# Changes to a minibinder against an inosine monophosphate cyclohydrolase-like protein

The target is an inosine monophosphate cyclohydrolase-like domain-containing protein from the Terrabacteria group.

Target sequence: MQDLVELLKNNPYPGRGIVVGKDVVYYFIMGRSLNSRNRIFAIEPDGIRTEAHDPALLEDPSLIIYHPVRTMGEALVVTNGDQTDTIVEAGDFRAGCMAREYEPDAPNFTPRISAIVNPDGTFELSILKHGADDRCIREFFAYEGVDEGCGYFISTYQGDGNPLPTFAGEPIPVALPTADELWGALNDENKVSLYANVNGEVTLYNKNLGD

Starting binder: MTMFERRKRYLEWPLKLLEETAEIAGGKNRENLEKLIARVKRALAEDTDEAYEKAVAKVADVQN

The two are predicted to dock like this:
Amino acid sequence: MQDLVELLKNNPYPGRGIVVGKDVVYYFIMGRSLNSRNRIFAIEPDGIRTEAHDPALLEDPSLIIYHPVRTMGEALVVTNGDQTDTIVEAGDFRAGCMAREYEPDAPNFTPRISAIVNPDGTFELSILKHGADDRCIREFFAYEGVDEGCGYFISTYQGDGNPLPTFAGEPIPVALPTADELWGALNDENKVSLYANVNGEVTLYNKNLGD
Amino acid sequence: MTMFERRKRYLEWPLKLLEETAEIAGGKNRENLEKLIARVKRALAEDTDEAYEKAVAKVADVQN
Repeated sequence: MQDLVELLKNNPYPGRGIVVGKDVVYYFIMGRSLNSRNRIFAIEPDGIRTEAHDPALLEDPSLIIYHPVRTMGEALVVTNGDQTDTIVEAGDFRAGCMAREYEPDAPNFTPRISAIVNPDGTFELSILKHGADDRCIREFFAYEGVDEGCGYFISTYQGDGNPLPTFAGEPIPVALPTADELWGALNDENKVSLYANVNGEVTLYNKNLGD
Repeated sequence: MTMFERRKRYLEWPLKLLEETAEIAGGKNRENLEKLIARVKRALAEDTDEAYEKAVAKVADVQN
């Protein structure tokens, strides 16, 4: 079991990341450009949305609003893109993920990372990523639960680079940090926002709002 | 499926969400959304690999 704080301190750019622990869900976003850093998380009745912090700073209209977190029945769906809506509309995590694919943004081919967390403590993680001959690899990892103080971590990237190196391997078993510890471990220049759901209580961290 | 077809499909998926979001947005955020919608629509109308690659690159920049 690895120390997530140390992993994040030693990786300046995991991109976007999902952590699932016992009654704990974290989702964070990072950015390497003026446009991608110009984002915040905002509260919605059943989750959160992304939005521009300062729309006037955008020279070219490139902002995509999406819902990283939504409820689906009693379950929580957490993703790095608009596949959240695909999953919720399908009413089925695997069906929603199977309908989507990696982002076709050569040379990065950004993966889609997704989670569903059930009220009985079971959860599933999914990664949709670029494979041989431009085929989509669809990974699913189903968990019966996780011990107190432990969690599983996935991110879009293994680290910084050009191209950005896609996350590889299985979800990483980690010692579960507090939300403050996670936020402090993210690279200060690149961190943008964190969603923390701890025992059902949601806290948002937004660098652009002074957090 | 070819990369051309994947890029076209990728741009088609968000268009409905963008249009719905723009209808309830205001100010500069609405203006930015409307410009992005127009960019996606122009790429879909042109229907060329170059047009799709440019449009995809713009969307990806915001997320990275």

All structures and binding effects described here are computed predictions, not experimental measurements.

## Round 1: T21→S

T21→S, in binder helix 1, is predicted to diminish binding sharply. Threonine grazes target I65, whereas serine, one methyl group smaller, grazes target R100 and R112 because the binder docks differently. Such faint contacts do not explain the shift. The starting design remains the current lead.

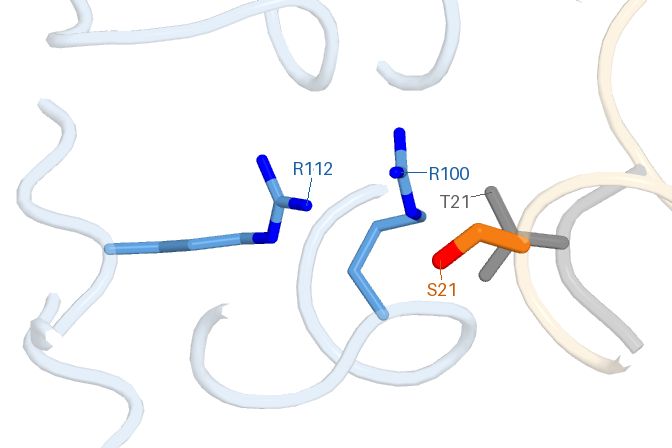
T21→S near target R100 and R112, with the old binder laid onto the new pose (old side chain gray, new one orange, target residues blue). The close-ups each come from a single predicted structure, whose polar contacts are dashed; the text goes by what most predictions agree on, which may be fewer bonds.

## Round 2: W13→F

The helix 1 change W13→F is predicted to boost binding. Both rings rest against target T86 and R100, so the smaller phenyl ring may simply fit better. Elsewhere, binder L36, R39 and D61 gain contacts with target D60, E59 and S33, respectively, while binder K58 loses its salt bridge to target D60. This variant becomes the current lead.

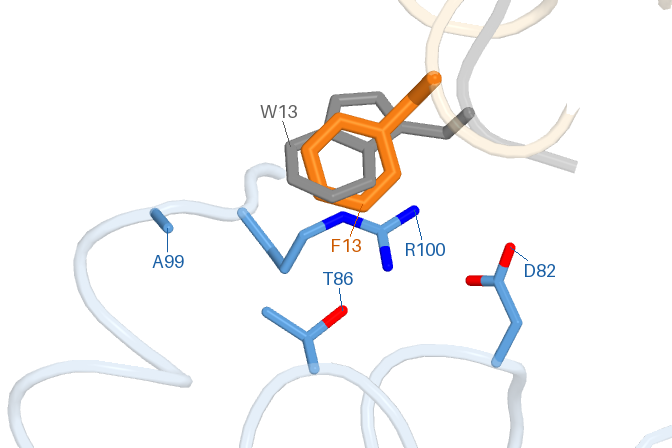
W13→F beside target D82, T86, A99 and R100.

## Round 3: R6→K + R39→A

Together, R6→K + R39→A are predicted to diminish binding. In helix 1, lysine keeps the salt bridge to target E101 but lacks arginine's hydrogen bond to target Y102. In helix 2, alanine gives up salt bridges to target E59 and D60, although binder K58 regains its own to the latter. Either loss could matter, and neither change is kept.

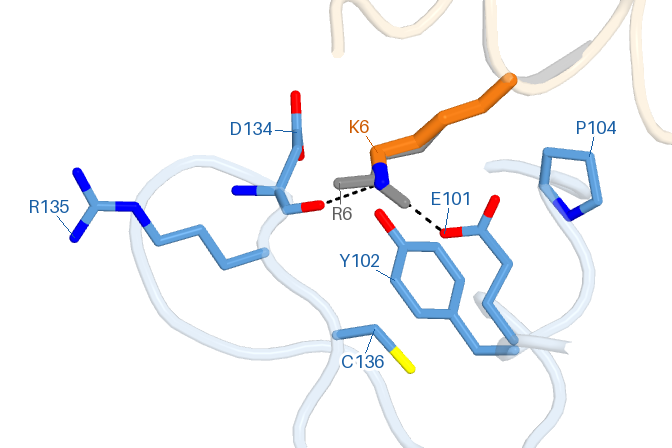
R6→K among target E101, Y102, P104 and D134.

## Round 4: M3→F + V59→L

Predicted binding diminishes greatly with M3→F + V59→L. The helix 1 phenylalanine retains methionine's contacts with target Y102, P104, F109 and D134 and adds A106. In helix 3, leucine loses valine's light touch on target L63, and binder R7 also loses its hydrogen bond to the target P104 backbone. Added bulk at either site may unsettle the fit, and the current lead stands.

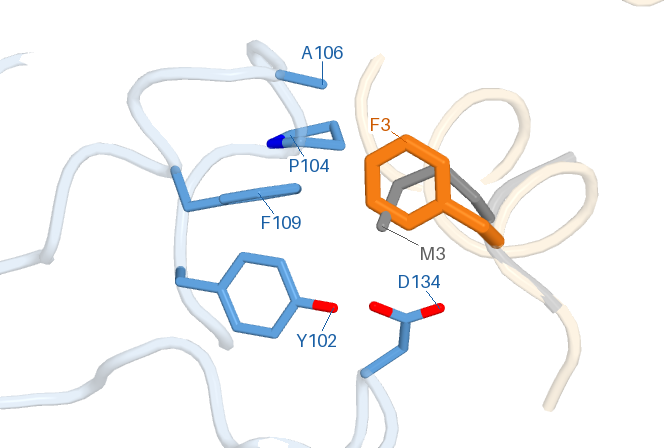
M3→F with target Y102, P104, A106, F109 and D134.

## Round 5: L18→I + T21→S

L18→I + T21→S, both in helix 1, are predicted to boost binding. Neither old residue has a steady target contact in the current lead. Now isoleucine lies against target L63, and serine brushes target I65. Binder P14 also reaches target L63 and binder L17 meets target I65 and Y66, although binder R39 lets go of target E59.

Helix 1 seems to settle more closely onto this hydrophobic loop. T21→S alone fares badly in round 1, but that design still has W13, so the credit cannot be divided. Both changes join F13 in the current lead.

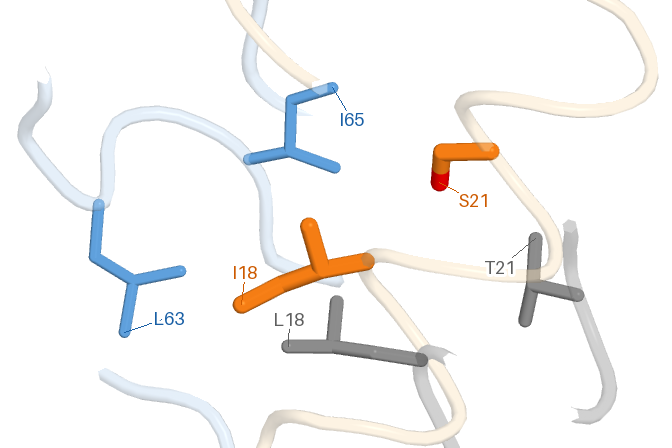
L18→I + T21→S beside target L63 and I65.

## Round 6: V56→L + Q63→E

In helix 3, V56→L + Q63→E are predicted to diminish binding strongly. Leucine contacts target P104 as valine does. Glutamate turns glutamine's hydrogen bond with target R16 into a salt bridge, but binder P14, L17 and V59 lose contacts with target L63 and I65. That loss, or the cost of burying a charge, may outweigh the new bridge. The pair is dropped.

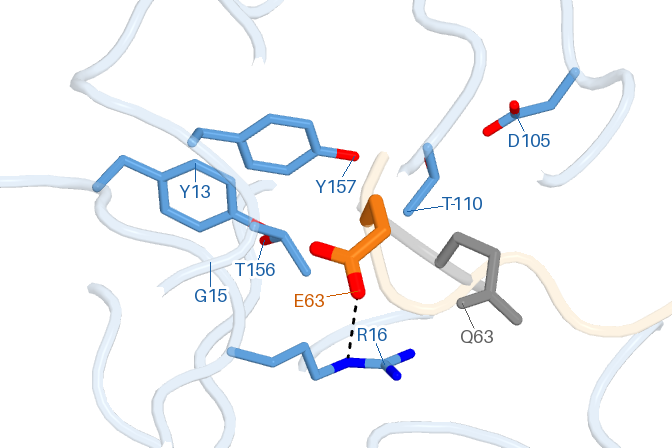
Q63→E among target Y13, R16, D105, T110 and Y157.

## Round 7: R9→H + L17→I

Binding is expected to diminish steeply with R9→H + L17→I, both in helix 1. Histidine, shorter and mostly neutral, loses arginine's salt bridge to target E101 and hydrogen bond to the target A99 backbone. Isoleucine, branched nearer the backbone, leaves target I65 and Y66 and only skims D85. A polar anchor and a hydrophobic one vanish together, so either may be responsible. The current lead is unchanged.

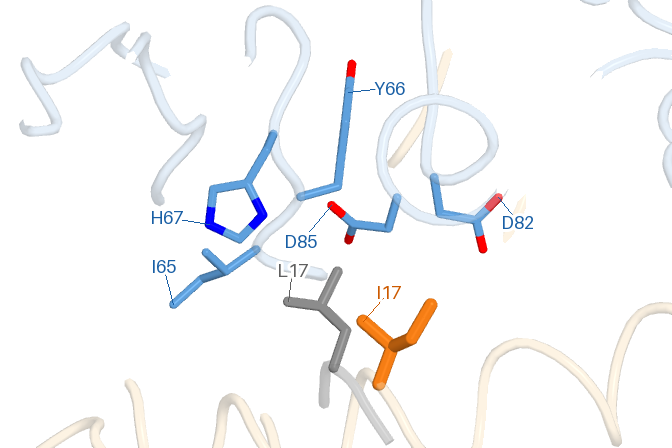
L17→I near target I65, Y66, H67, D82 and D85.

## Round 8: N32→F + D61→L

N32→F + D61→L are predicted to diminish binding by a wide margin. In helix 2, phenylalanine trades a hydrogen bond to the target P55 backbone for packing against target P55 and P61. In helix 3, leucine loses aspartate's hydrogen bond to target N35, though its backbone bonds to target S33. Helix 1 also loses contacts with target L63 and I65, which the new packing apparently cannot offset. Neither change carries forward.

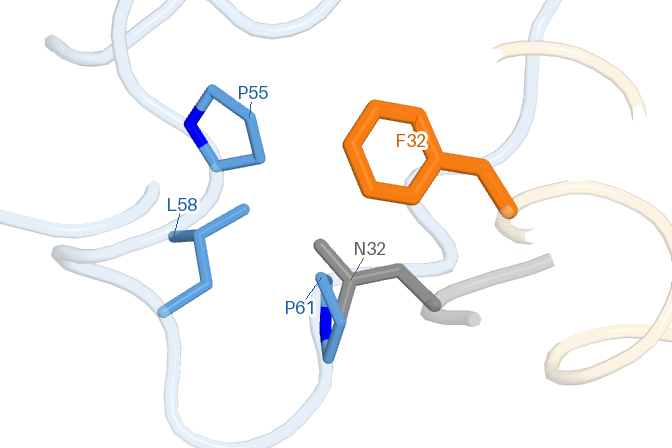
N32→F beside target P55, L58 and P61.

## Round 9: L36→F

On its own, L36→F in helix 2 is predicted to diminish binding heavily. Both side chains contact target S62 and L63, but binder P14 and L17 now lose their hold on target L63, I65 and Y66. The larger ring may push helix 1 away from that loop. Leucine stays.

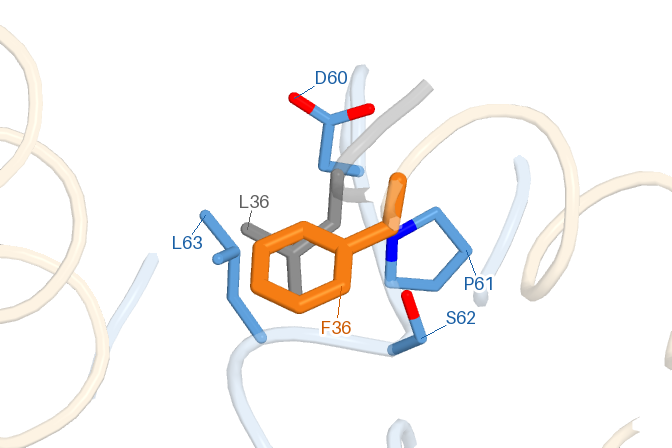
L36→F alongside target D60, P61, S62 and L63.

## Round 10: Y10→L + N32→D

Modelled binding diminishes drastically with Y10→L + N32→D. In the current lead, the helix 1 tyrosine hydrogen-bonds to target E103, and the helix 2 asparagine to the target P55 backbone. Neither new side chain would normally donate such a bond, but the variant cannot be placed reliably, so this explanation is tentative. Both changes are discarded.

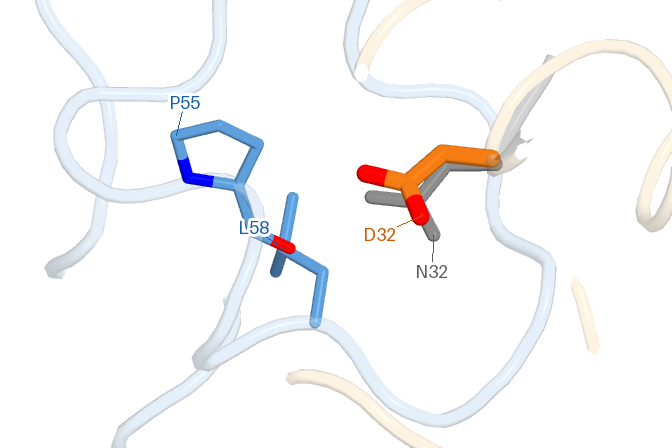
N32→D near target P55 and L58, with the variant laid onto the earlier design's pose.

## Round 11: F13→Q + D61→I

F13→Q + D61→I are predicted to diminish binding severely. They remove the helix 1 ring that leans on target R100 and the helix 3 carboxylate that bonds to target N35. No trustworthy arrangement of the complex emerges, leaving the new contacts unknown. The current lead holds.

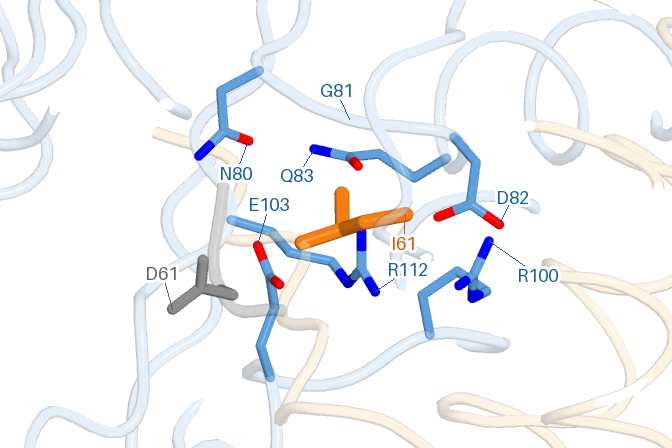
D61→I with target D82, Q83, R100, E103 and R112, the variant overlaid on the earlier design's pose.

## Round 12: L36→R + V59→T

With L36→R + V59→T, binding is predicted to diminish greatly. The helix 2 arginine keeps leucine's partners and adds a hydrogen bond to the target S62 backbone. The helix 3 threonine only grazes target L63, where valine provides packing and a backbone hydrogen bond. Binder P14 and L17 also lose contacts with this loop, suggesting that added polarity suits it poorly. The pair is set aside.

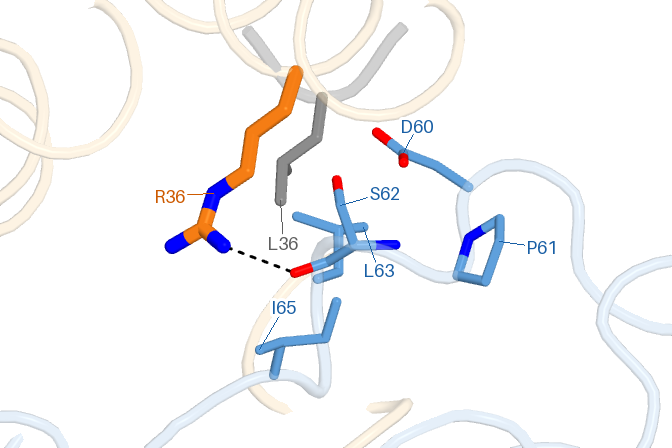
L36→R beside target D60, P61, S62, L63 and I65.

## Round 13: R9→Y

The single change R9→Y in helix 1 is predicted to diminish binding sharply. Tyrosine cannot reproduce arginine's salt bridge to target E101, and the docking is too uncertain to reveal new contacts. As with histidine in round 7, losing a long, positive side chain is a plausible cause. Arginine is retained.

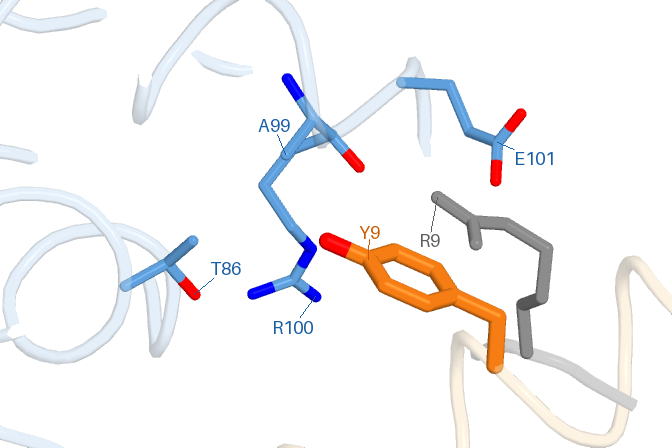
R9→Y near target T86, A99, R100 and E101, with the variant superimposed on the earlier design's pose.

## Round 14: F13→D + K58→W

Predicted binding is much diminished by F13→D + K58→W. Aspartate replaces the helix 1 ring at target R100 with a small charged group, and tryptophan removes the helix 3 charge that pairs with target D60. The variant's placement is unresolved, so contacts cannot show which matters more. Neither is adopted.

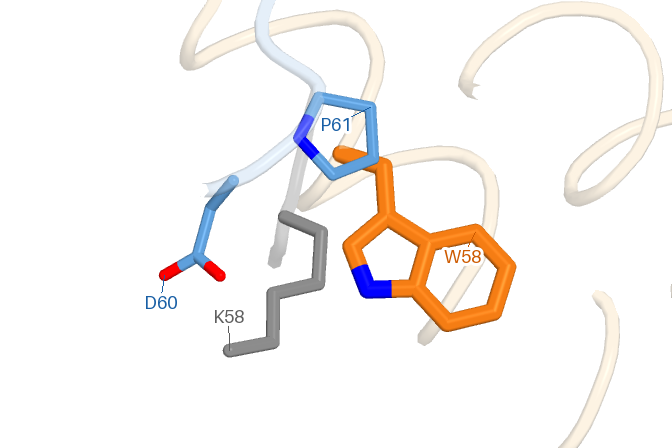
K58→W near target D60 and P61, with the variant laid onto the earlier design's pose.

## Round 15: Y10→M

Y10→M in helix 1 is predicted to diminish binding strongly. Methionine keeps contact with target P104 and picks up Y102, but loses tyrosine's hydrogen bond and packing with target E103. Binder P14 and I18 also leave target L63. The hydroxyl-bearing ring may help position the helix, which would fit round 10 as well. Tyrosine stays.

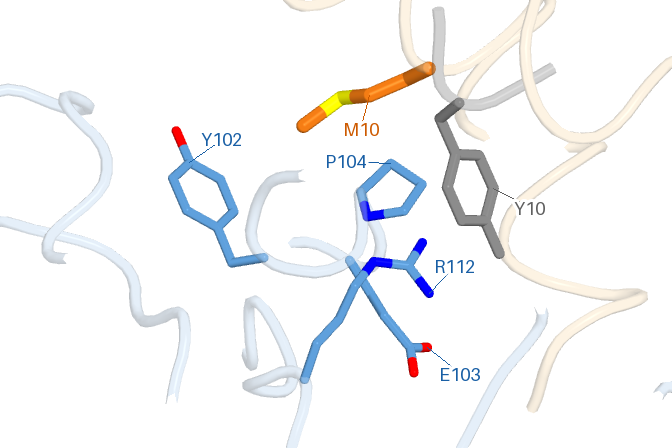
Y10→M among target Y102, E103, P104 and R112.

## The final design and what the target favors

The best design is the round 5 lead, carrying W13→F + L18→I + T21→S. Together these changes are predicted to boost binding greatly over the start, and the interface is modelled with confidence.

Final binder: MTMFERRKRYLEFPLKLIEESAEIAGGKNRENLEKLIARVKRALAEDTDEAYEKAVAKVADVQN

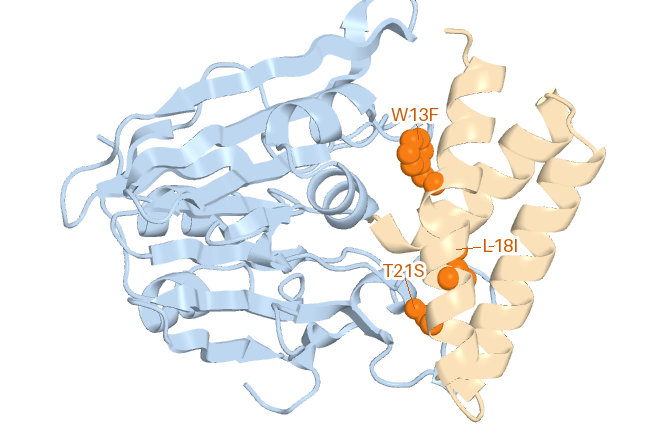
The final complex, with the target pale blue, the binder pale orange and side chains that differ from the start as orange spheres.

The predictions favor closely fitted hydrophobic side chains against target L63, I65 and Y66, supplied by binder P14, L17, I18, L36 and V59. Many losing variants shed some of this packing, even while gaining contacts elsewhere. Serine at binder position 21 is supported only alongside F13 and I18.

Along target A99 to P104, they favor arginines at binder positions 6 and 9 for target E101, tyrosine at 10 for target E103, and phenylalanine over tryptophan at 13. Single changes support the choices at 9, 10 and 13. Binder N32, D61 and Q63 supply hydrogen bonds that appear worth keeping, though they are changed only in pairs. Binder V62 and N64 contact the target extensively but remain untested.

The predictions argue against a bulkier residue at binder position 36, against replacing charged or hydrogen-bonding anchors with hydrophobic groups, and against any new contact that costs helix 1 its hold on the target's hydrophobic loop.